Fitting a nanobody to a HicB family antitoxin

A surface that mixes oily side chains with acidic ones poses a double problem: a binder must cover the nonpolar parts without cutting the charges off from water or another polar partner. This site on a type II toxin-antitoxin system HicB family antitoxin from Pseudomonadota is such a surface, built from helix, strand and loop. Every structure and every change in binding described here comes from a computer model that assesses predicted interfaces, and none is measured.

Target sequence: MNNIMIINGQKAVIAYDPEIEMFRGEFIGLSGGADFYAADVASLKAEGETSLRVYLAMCTEKGIEPYKSYSGKFNVRIDPATHSAAAVSAAAQGKSLNEWVAEAIEEYAEHAA

Starting nanobody: EVQLLESGGGEVQPGGSLRLSCAASGFTLSDYFMSWYRQAPGKQREWVSIIFYSGSTAYAESVKGRFTISRDNAKNTLYLQMSSLRAEDTAVYYCARLKRRPPNVTSPDDVEYWGQGTLVTVKP

Structure prediction before any mutation:
């Protein structure tokens, strides 16, 4: 299903690296890197906990914001037909296109988790 | 200032053993991925071994079972125990500190600091 591990509230994407025969974890939502590696799942979780702790301590020491921030604003390019379908659906529901899109993103993101 | 000082190189007979040391200063060694690389004459530097934050390790296939990377956090020192040495192990060995988020843990392009190297020669 999803290759996500949660370590102290932080999500990491897990992949296998065949060149060194280890699993790699890569944290999502950090402003810098704290990648971690191990040969099995139990070790991988422990390595991720250590990596995150070291990263956060370094951020505190250097005054760095450890997490990415998001404004909530972005641009997207979609097919004109998709744009039209969204606009029609929004109008049919009495919503602005922005409201309709925001709800669609929220629903999809919840199910993708 | 970050410094990496290798020692322990020398000449050894085939089948022999050496222990390389890398004294680190200017940083806490266990906060970084640390590696050993080597460079034979006329060749590119090649990855030998890495030790990760928690102390877990990985090795290049050519040295697996013969070399052991370790560290002593109290002394802030990285080690490479080499055994069953062969002529093809002749090289300058380098201690390396990787970037905090290295895209490729075995690529020399992701090394942030190198030591000066210590020569290991396996006699015929």
């Amino acid at each position: 299903m999803n290759n996500i591990m949660i370590i102290n509230g932080q999500k990491a994407v897990i992949a296998y690296d065949p060149e060194i025969e280890m699993f790699r974890g890569e944290f999502i939502g950090l402003s810098g890197g704290a990648d971690f590696y191990a040969a099995d799942v139990a070790s991988l979780k422990a390595e991720g906990e250590t990596s995150l702790r070291v990263y956060l301590a370094m951020c505190t020491e250097k005054g760095i914001e450890p997490y990415k921030s998001y404004s909530g604003k972005f641009n997207v390019r979609i097919d004109p037909a998709t744009h039209s379908a969204a606009a029609v659906s929004a109008a049919a529901q009495g919503k602005s296109l922005n409201e309709w899109v925001a709800e669609a993103i929220e629903e999809y993101a919840e199910h993708a988790a | 200032e970050v410094q990496l000082l290798e020692s322990g190189g020398g000449e050894v007979q085939p089948g022999g053993s050496l222990r390389l040391s890398c004294a680190a200063s200017g940083f806490t060694l266990s906060d970084y991925f640390m590696s050993w690389y080597r460079q034979a004459p006329g060749k590119q530097r090649e990855w030998v071994s890495i030790i990760f934050y928690s102390g877990s390790t990985a090795y290049a296939e050519s040295v697996k079972g013969r070399f052991t990377i370790s560290r002593d956090n109290a002394k802030n020192t990285l080690y490479l125990q080499m055994s069953s040495l062969r002529a093809e192990d002749t090289a300058v060995y380098y201690c390396a500190r990787l970037k905090r988020r290295p895209p490729n843990v075995t690529s020399p392009d992701d090394v942030e600091y190198w030591g000066q190297g210590t020569l290991v020669t396996v006699k015929p």

Numbering runs sequentially along each chain and follows no antibody scheme. At the start, binder Phe33, Phe52 and Val105 gather around target Tyr37, with Phe52 also meeting target Met22. In CDR2, binder Tyr53 and Ser54 face a target helix, while Arg101 in CDR3 pairs with target Glu26. Each design is made from the best one so far, called the parent sequence, and compared with it.

What does valine in place of Phe52 do in CDR2? Predicted affinity stays about level. The smaller side chain still reaches target Met22 but loses Tyr37, while binder Val105 picks up target Ile20, which may offset the loss. The parent sequence keeps phenylalanine.

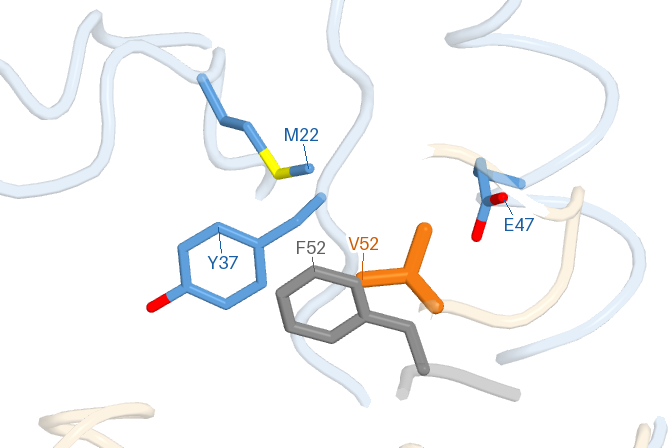
Valine in place of Phe52 near target Met22, Tyr37 and Glu47, with the old side chain gray, the new one orange and target residues blue. Dashes in these pictures mark polar contacts in a single prediction; a bond that most other predictions lack is treated as absent in the text.

What about tryptophan in place of Phe52, together with tyrosine in place of Val105? The design underperforms in silico and is set aside. Both original residues lie against target Tyr37, so larger rings may crowd it, but the model gives no reliable arrangement in which to check this.

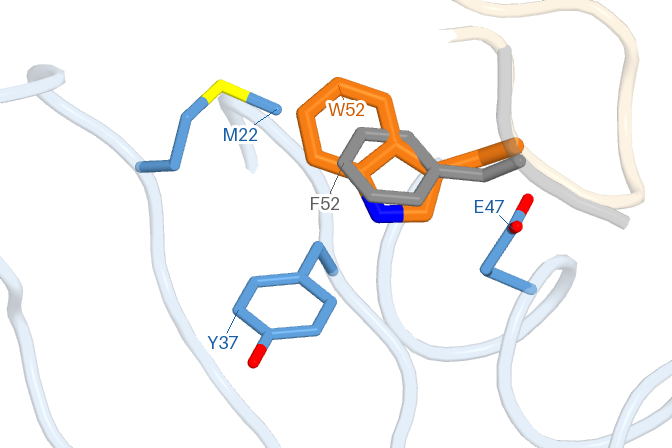
Tryptophan in place of Phe52, with target Met22, Tyr37 and Glu47.

How does alanine in place of Tyr53 fare? The modelled interaction is essentially unchanged, and the parent sequence stands. Tyrosine rests on target Ser51, whereas alanine only grazes target Val54. Binder Phe52 also loses target Met22, but new contacts may compensate, including a salt bridge from binder Asp31 to target Lys62.

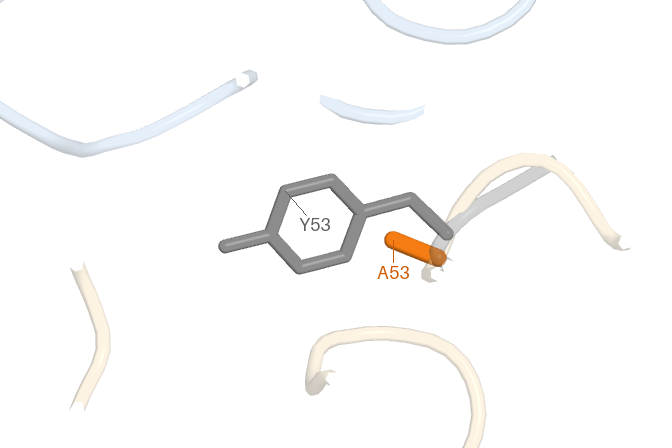
Alanine in place of Tyr53, with the old binder laid onto the new pose and no target residue near enough to draw.

What follows from aspartate in place of Ser54? It is predicted to destabilize the complex and is not kept. The serine hydrogen-bonds to target Glu47, so an acid here plausibly meets charge repulsion. That remains an inference, since the variant cannot be placed with confidence.

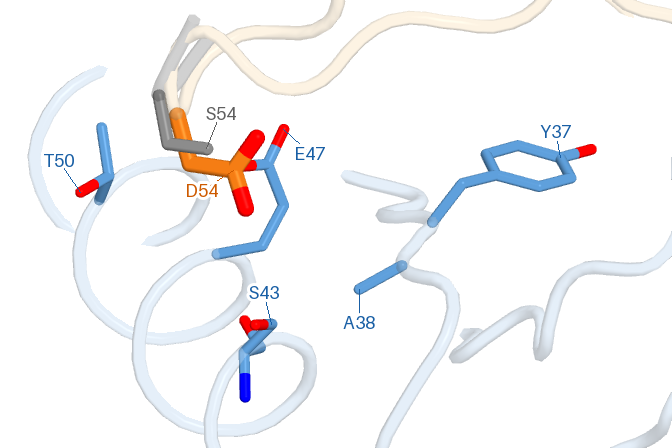
Aspartate in place of Ser54, laid onto the earlier pose beside target Tyr37, Ala38, Ser43, Glu47 and Thr50.

What happens with leucine in place of Tyr53? Predicted affinity rises. Where tyrosine meets only target Ser51, leucine lies across Thr50, Ser51 and Val54 of the target helix and adds a backbone hydrogen bond to target Glu47. Its branched, nonpolar shape seems to suit the helix in this setting. This design becomes the parent sequence.

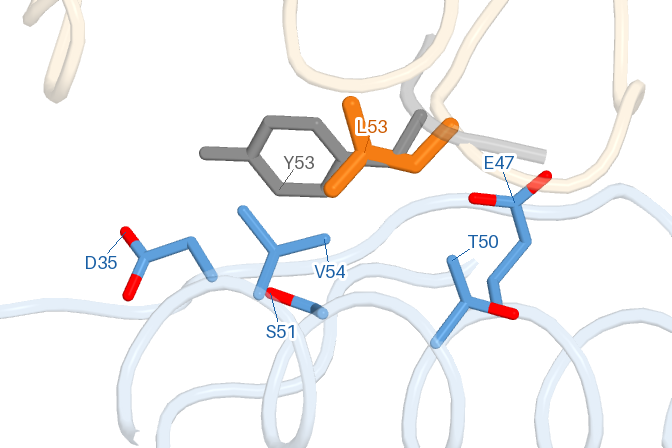
Leucine in place of Tyr53, with target Asp35, Glu47, Thr50, Ser51 and Val54.

How does CDR3 respond to methionine in place of Arg100 and serine in place of Arg101? The design outperforms the parent sequence in silico, and both mutations are carried forward. Position 100 only brushes target Val54 before and after. Position 101 gives up a salt bridge, made to target Asp35 in the parent sequence, but stays against target Gly33 and now hydrogen-bonds to its backbone. Binder Ser54 also trades a hydrogen bond to target Glu47 for bonds to Thr50 and the Ala46 backbone. A small polar residue may fit the target loop more easily, though neither mutation can be credited alone.

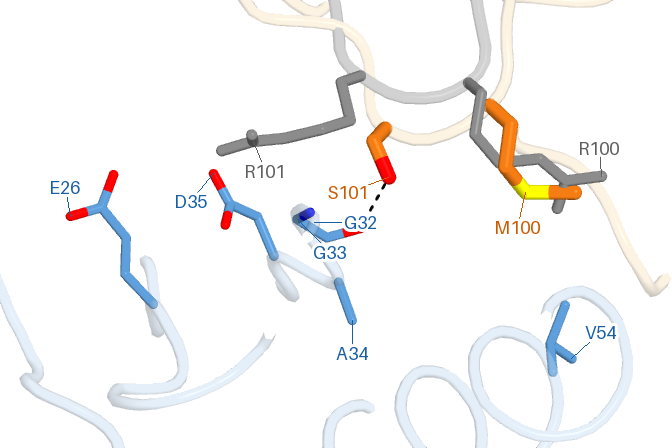
Serine in place of Arg101 and methionine in place of Arg100, with target Glu26, Gly32, Gly33, Ala34, Asp35 and Val54.

What is the effect of methionine in place of Val105? The modelled interaction gets much weaker, so valine stays. Methionine keeps target Tyr37 and also reaches Ile20, but the nanobody shifts. Binder Phe33 leaves target Tyr37, and binder Leu53 loses target Thr50 and its backbone hydrogen bond to Glu47. The longer side chain appears to gain its contact at the expense of the wider fit.

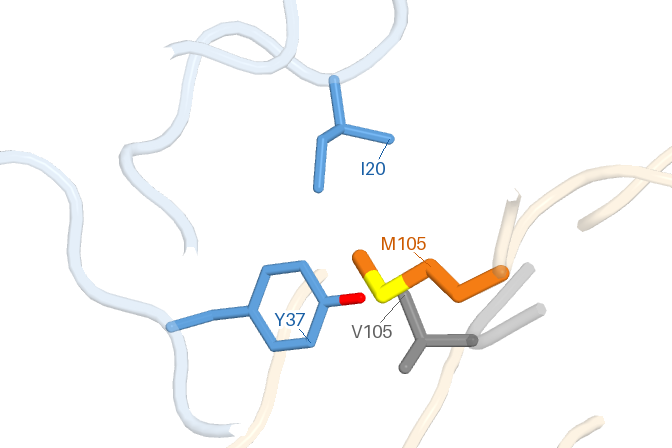
Methionine in place of Val105, with target Ile20 and Tyr37.

What comes of tyrosine in place of Phe33 in CDR1, plus lysine in place of Ser54? Predicted affinity falls sharply, and neither is kept. Tyrosine exchanges packing on target Tyr37 for a hydrogen bond to the backbone of target Asp35. Lysine lies along the helix without serine's hydrogen bonds to target Ala46 and Thr50, and forms no salt bridge with Glu47. Binder Leu53 also loses target Val54. Lost ring packing, added bulk at the helix or both could be responsible.

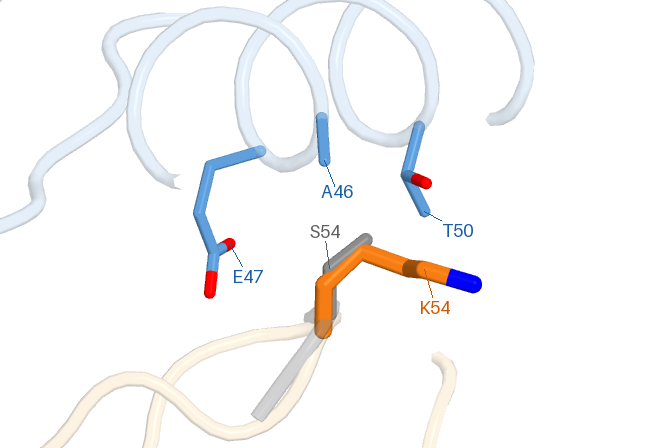
Lysine in place of Ser54, with target Ala46, Glu47 and Thr50.

How do threonine in place of Ser56 and arginine in place of Ser101 perform together? The design is far inferior by the score, and both serines remain. Ser56 nestles against target Ala38 and Glu47, bonding to Glu47 through backbone and side chain, while threonine retains only the side-chain bond. Arginine hydrogen-bonds to the target backbone at Leu30 and Gly32 but brings its positive charge near target Lys68. Either the poorer packing or the repulsion might account for the loss.

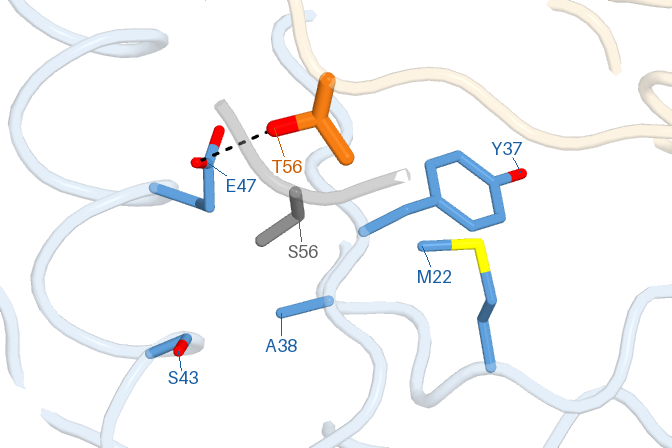
Threonine in place of Ser56, with target Met22, Tyr37, Ala38, Ser43 and Glu47.

What does tyrosine in place of Leu53 do, now that CDR3 differs? It performs about equally in silico, and leucine is retained. Tyrosine now matches leucine's contacts with target Glu47, Thr50, Ser51 and Val54. Leucine's earlier advantage therefore seems to depend on the surrounding sequence.

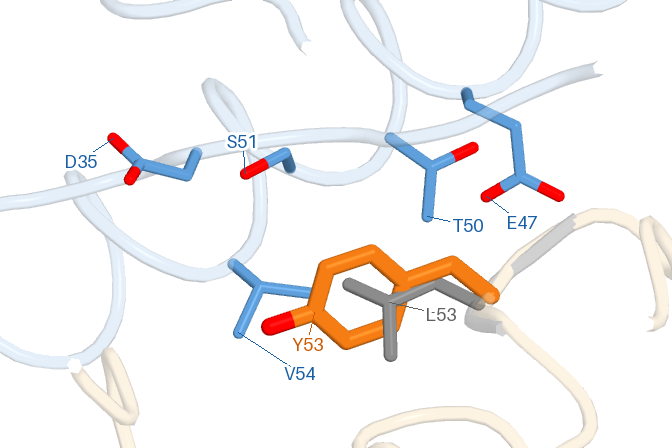
Tyrosine in place of Leu53, with target Asp35, Glu47, Thr50, Ser51 and Val54.

What about tyrosine in place of Ala58? It is predicted to destabilize the complex greatly and is dropped. The ring keeps alanine's contact with target Met22, and adds packing on target Ala39 and a hydrogen bond to its backbone. However, the nanobody moves: framework Trp47 parts from target Ile20, and binder Leu53 loses target Val54 and its bond to Glu47. There is probably too little room for a ring in the original arrangement.

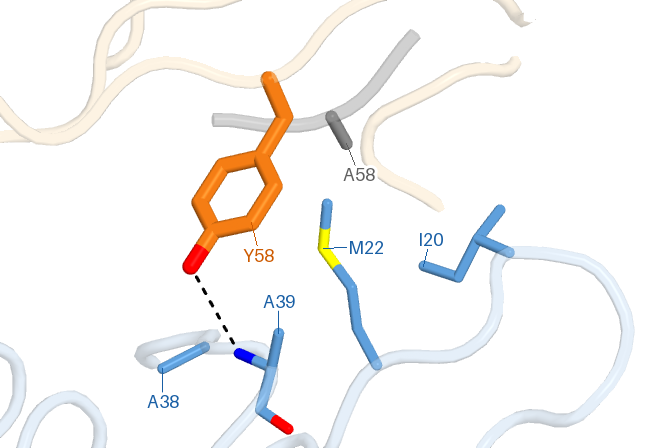
Tyrosine in place of Ala58, with target Ile20, Met22, Ala38 and Ala39.

What results from isoleucine in place of Leu53 with asparagine in place of Val105? The design underperforms by a wide margin in silico, leaving the parent sequence as it is. No dependable binding geometry emerges. Isoleucine branches closer to the backbone beside the target helix, and asparagine puts an amide where valine meets target Tyr37, but their effects cannot be separated.

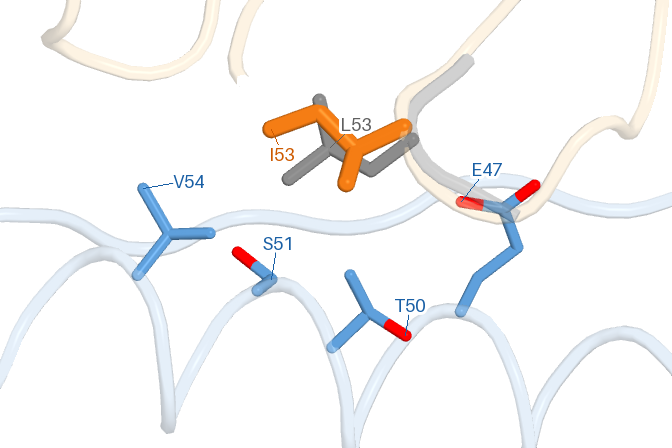
Isoleucine in place of Leu53, laid onto the earlier pose beside target Glu47, Thr50, Ser51 and Val54.

How does alanine in place of Ser54 fare? The modelled interaction gets stronger, and the mutation joins the parent sequence. Alanine loses the hydrogen bonds to target Ala46 and Thr50, yet still sits against Ala46 and Glu47 and keeps the backbone bond to Glu47. The contacts alone do not explain the gain. Perhaps the hydroxyl's bonds do not repay the cost of removing it from water.

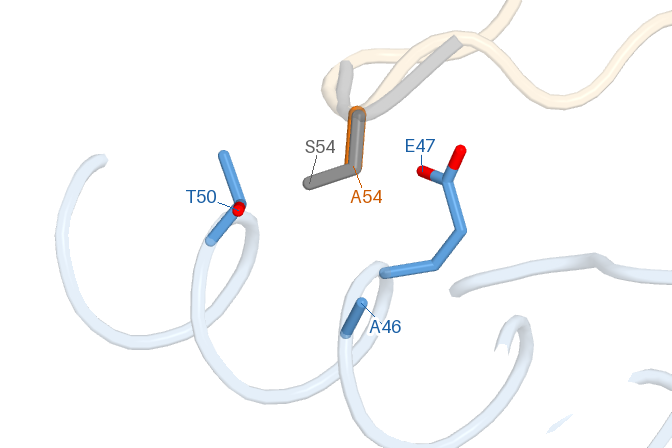
Alanine in place of Ser54, with target Ala46, Glu47 and Thr50.

What does a charge reversal do, with arginine in place of Asp31? Predicted affinity hardly moves, and aspartate stays. Aspartate only skims target Val54, whereas arginine rests on it and forms a salt bridge with target Glu61. The binder's own Glu61 also ceases to sit near target Glu21. Water may screen these charges enough that they matter little.

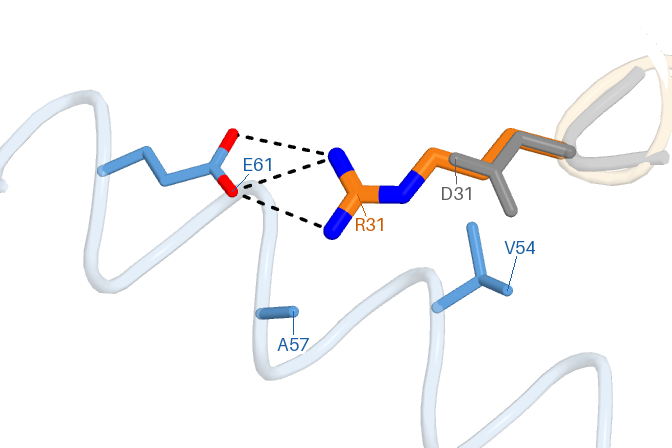
Arginine in place of Asp31, with target Val54, Ala57 and Glu61.

What happens with aspartate in place of Gly55 and proline in place of Met100? The design is on a par with the parent sequence by the score and is not adopted. Position 55 keeps its backbone hydrogen bond to target Glu47, which needs no particular side chain. Proline loses methionine's faint touch on target Val54, and binder Ser101 loses its hydrogen bond to target Gly33, apparently at little net cost.

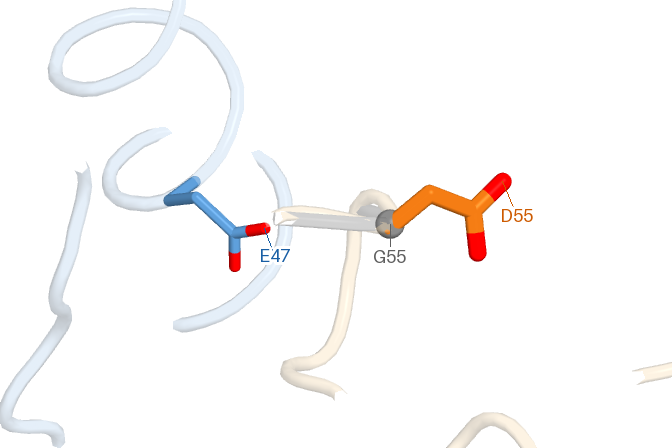
Aspartate in place of Gly55, with target Glu47.

How does CDR2 respond to isoleucine in place of Phe52 and tryptophan in place of Leu53? Predicted affinity falls steeply, and both are discarded. The original pair spans target Met22, Tyr37 and the helix, while the variant finds no convincing placement. Reshaping these neighbors together may spoil the loop's fit, though there are no contacts to confirm it.

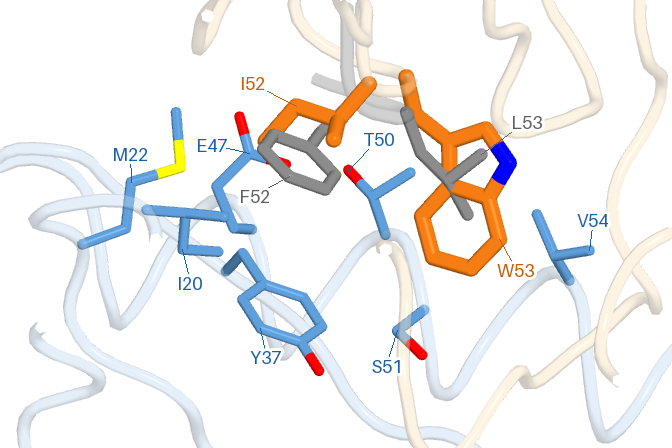
Tryptophan in place of Leu53 and isoleucine in place of Phe52, with target Ile20, Met22, Tyr37, Glu47, Thr50, Ser51 and Val54.

What comes of tyrosine in place of Asp31 with leucine in place of Phe52? The pair is predicted to destabilize the complex severely and is not kept. Tyrosine gains packing on target Val54 and Met58, while leucine holds target Tyr37 but swaps Met22 for Glu47. Binder Leu53, Ser56 and Ala58 lose target Val54, Ala38 and Met22, respectively. This suggests a loosening across CDR2, which either mutation could cause.

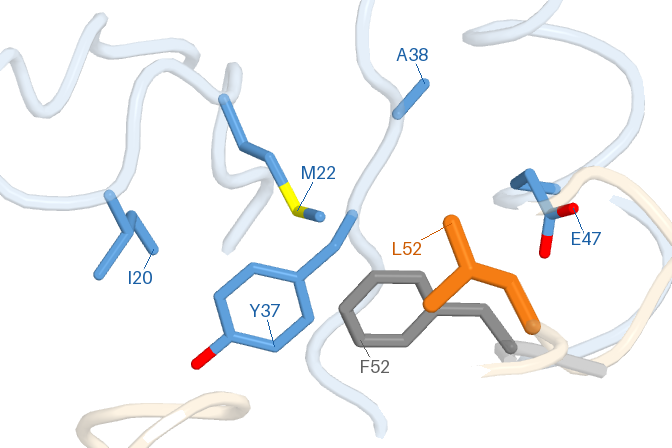
Leucine in place of Phe52, with target Ile20, Met22, Tyr37, Ala38 and Glu47.

The best design overall has leucine in place of Tyr53, alanine in place of Ser54, methionine in place of Arg100 and serine in place of Arg101. It far outperforms the starting nanobody in silico, and its interface is predicted with confidence.

Final nanobody: EVQLLESGGGEVQPGGSLRLSCAASGFTLSDYFMSWYRQAPGKQREWVSIIFLAGSTAYAESVKGRFTISRDNAKNTLYLQMSSLRAEDTAVYYCARLKMSPPNVTSPDDVEYWGQGTLVTVKP

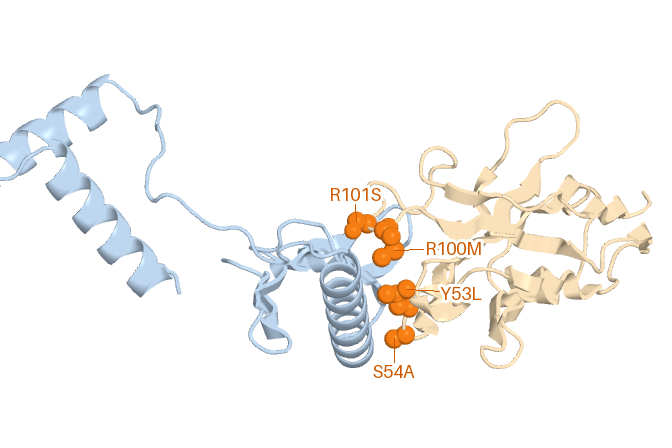
The whole final complex, with the target pale blue, the binder pale orange and side chains that differ from the start as orange spheres.

The predictions favor a binder that covers the target's nonpolar patch with closely fitted side chains: binder Phe33, Phe52 and Val105 around target Tyr37, binder Phe52 and a small Ala58 on target Met22, and binder Trp47 on target Ile20. Valine is tolerated at position 52 in the starting background. Binder residues 53 to 56 meet target Glu47 with backbone hydrogen bonds, helped by the hydroxyl of Ser56. In that stretch, the model favors leucine at 53, with tyrosine comparable in a later background, and alanine at 54. In CDR3, it prefers methionine and serine at 100 and 101, taken together, to the arginines.

The predictions argue against an acid at binder position 54, and against added bulk at 58 or 105, where new contacts come with a displaced binder. Extra salt bridges and hydrogen bonds bring no dependable gain in predicted affinity. What the model appears to favor most is keeping CDR2 seated against the target helix while the nonpolar patch stays covered.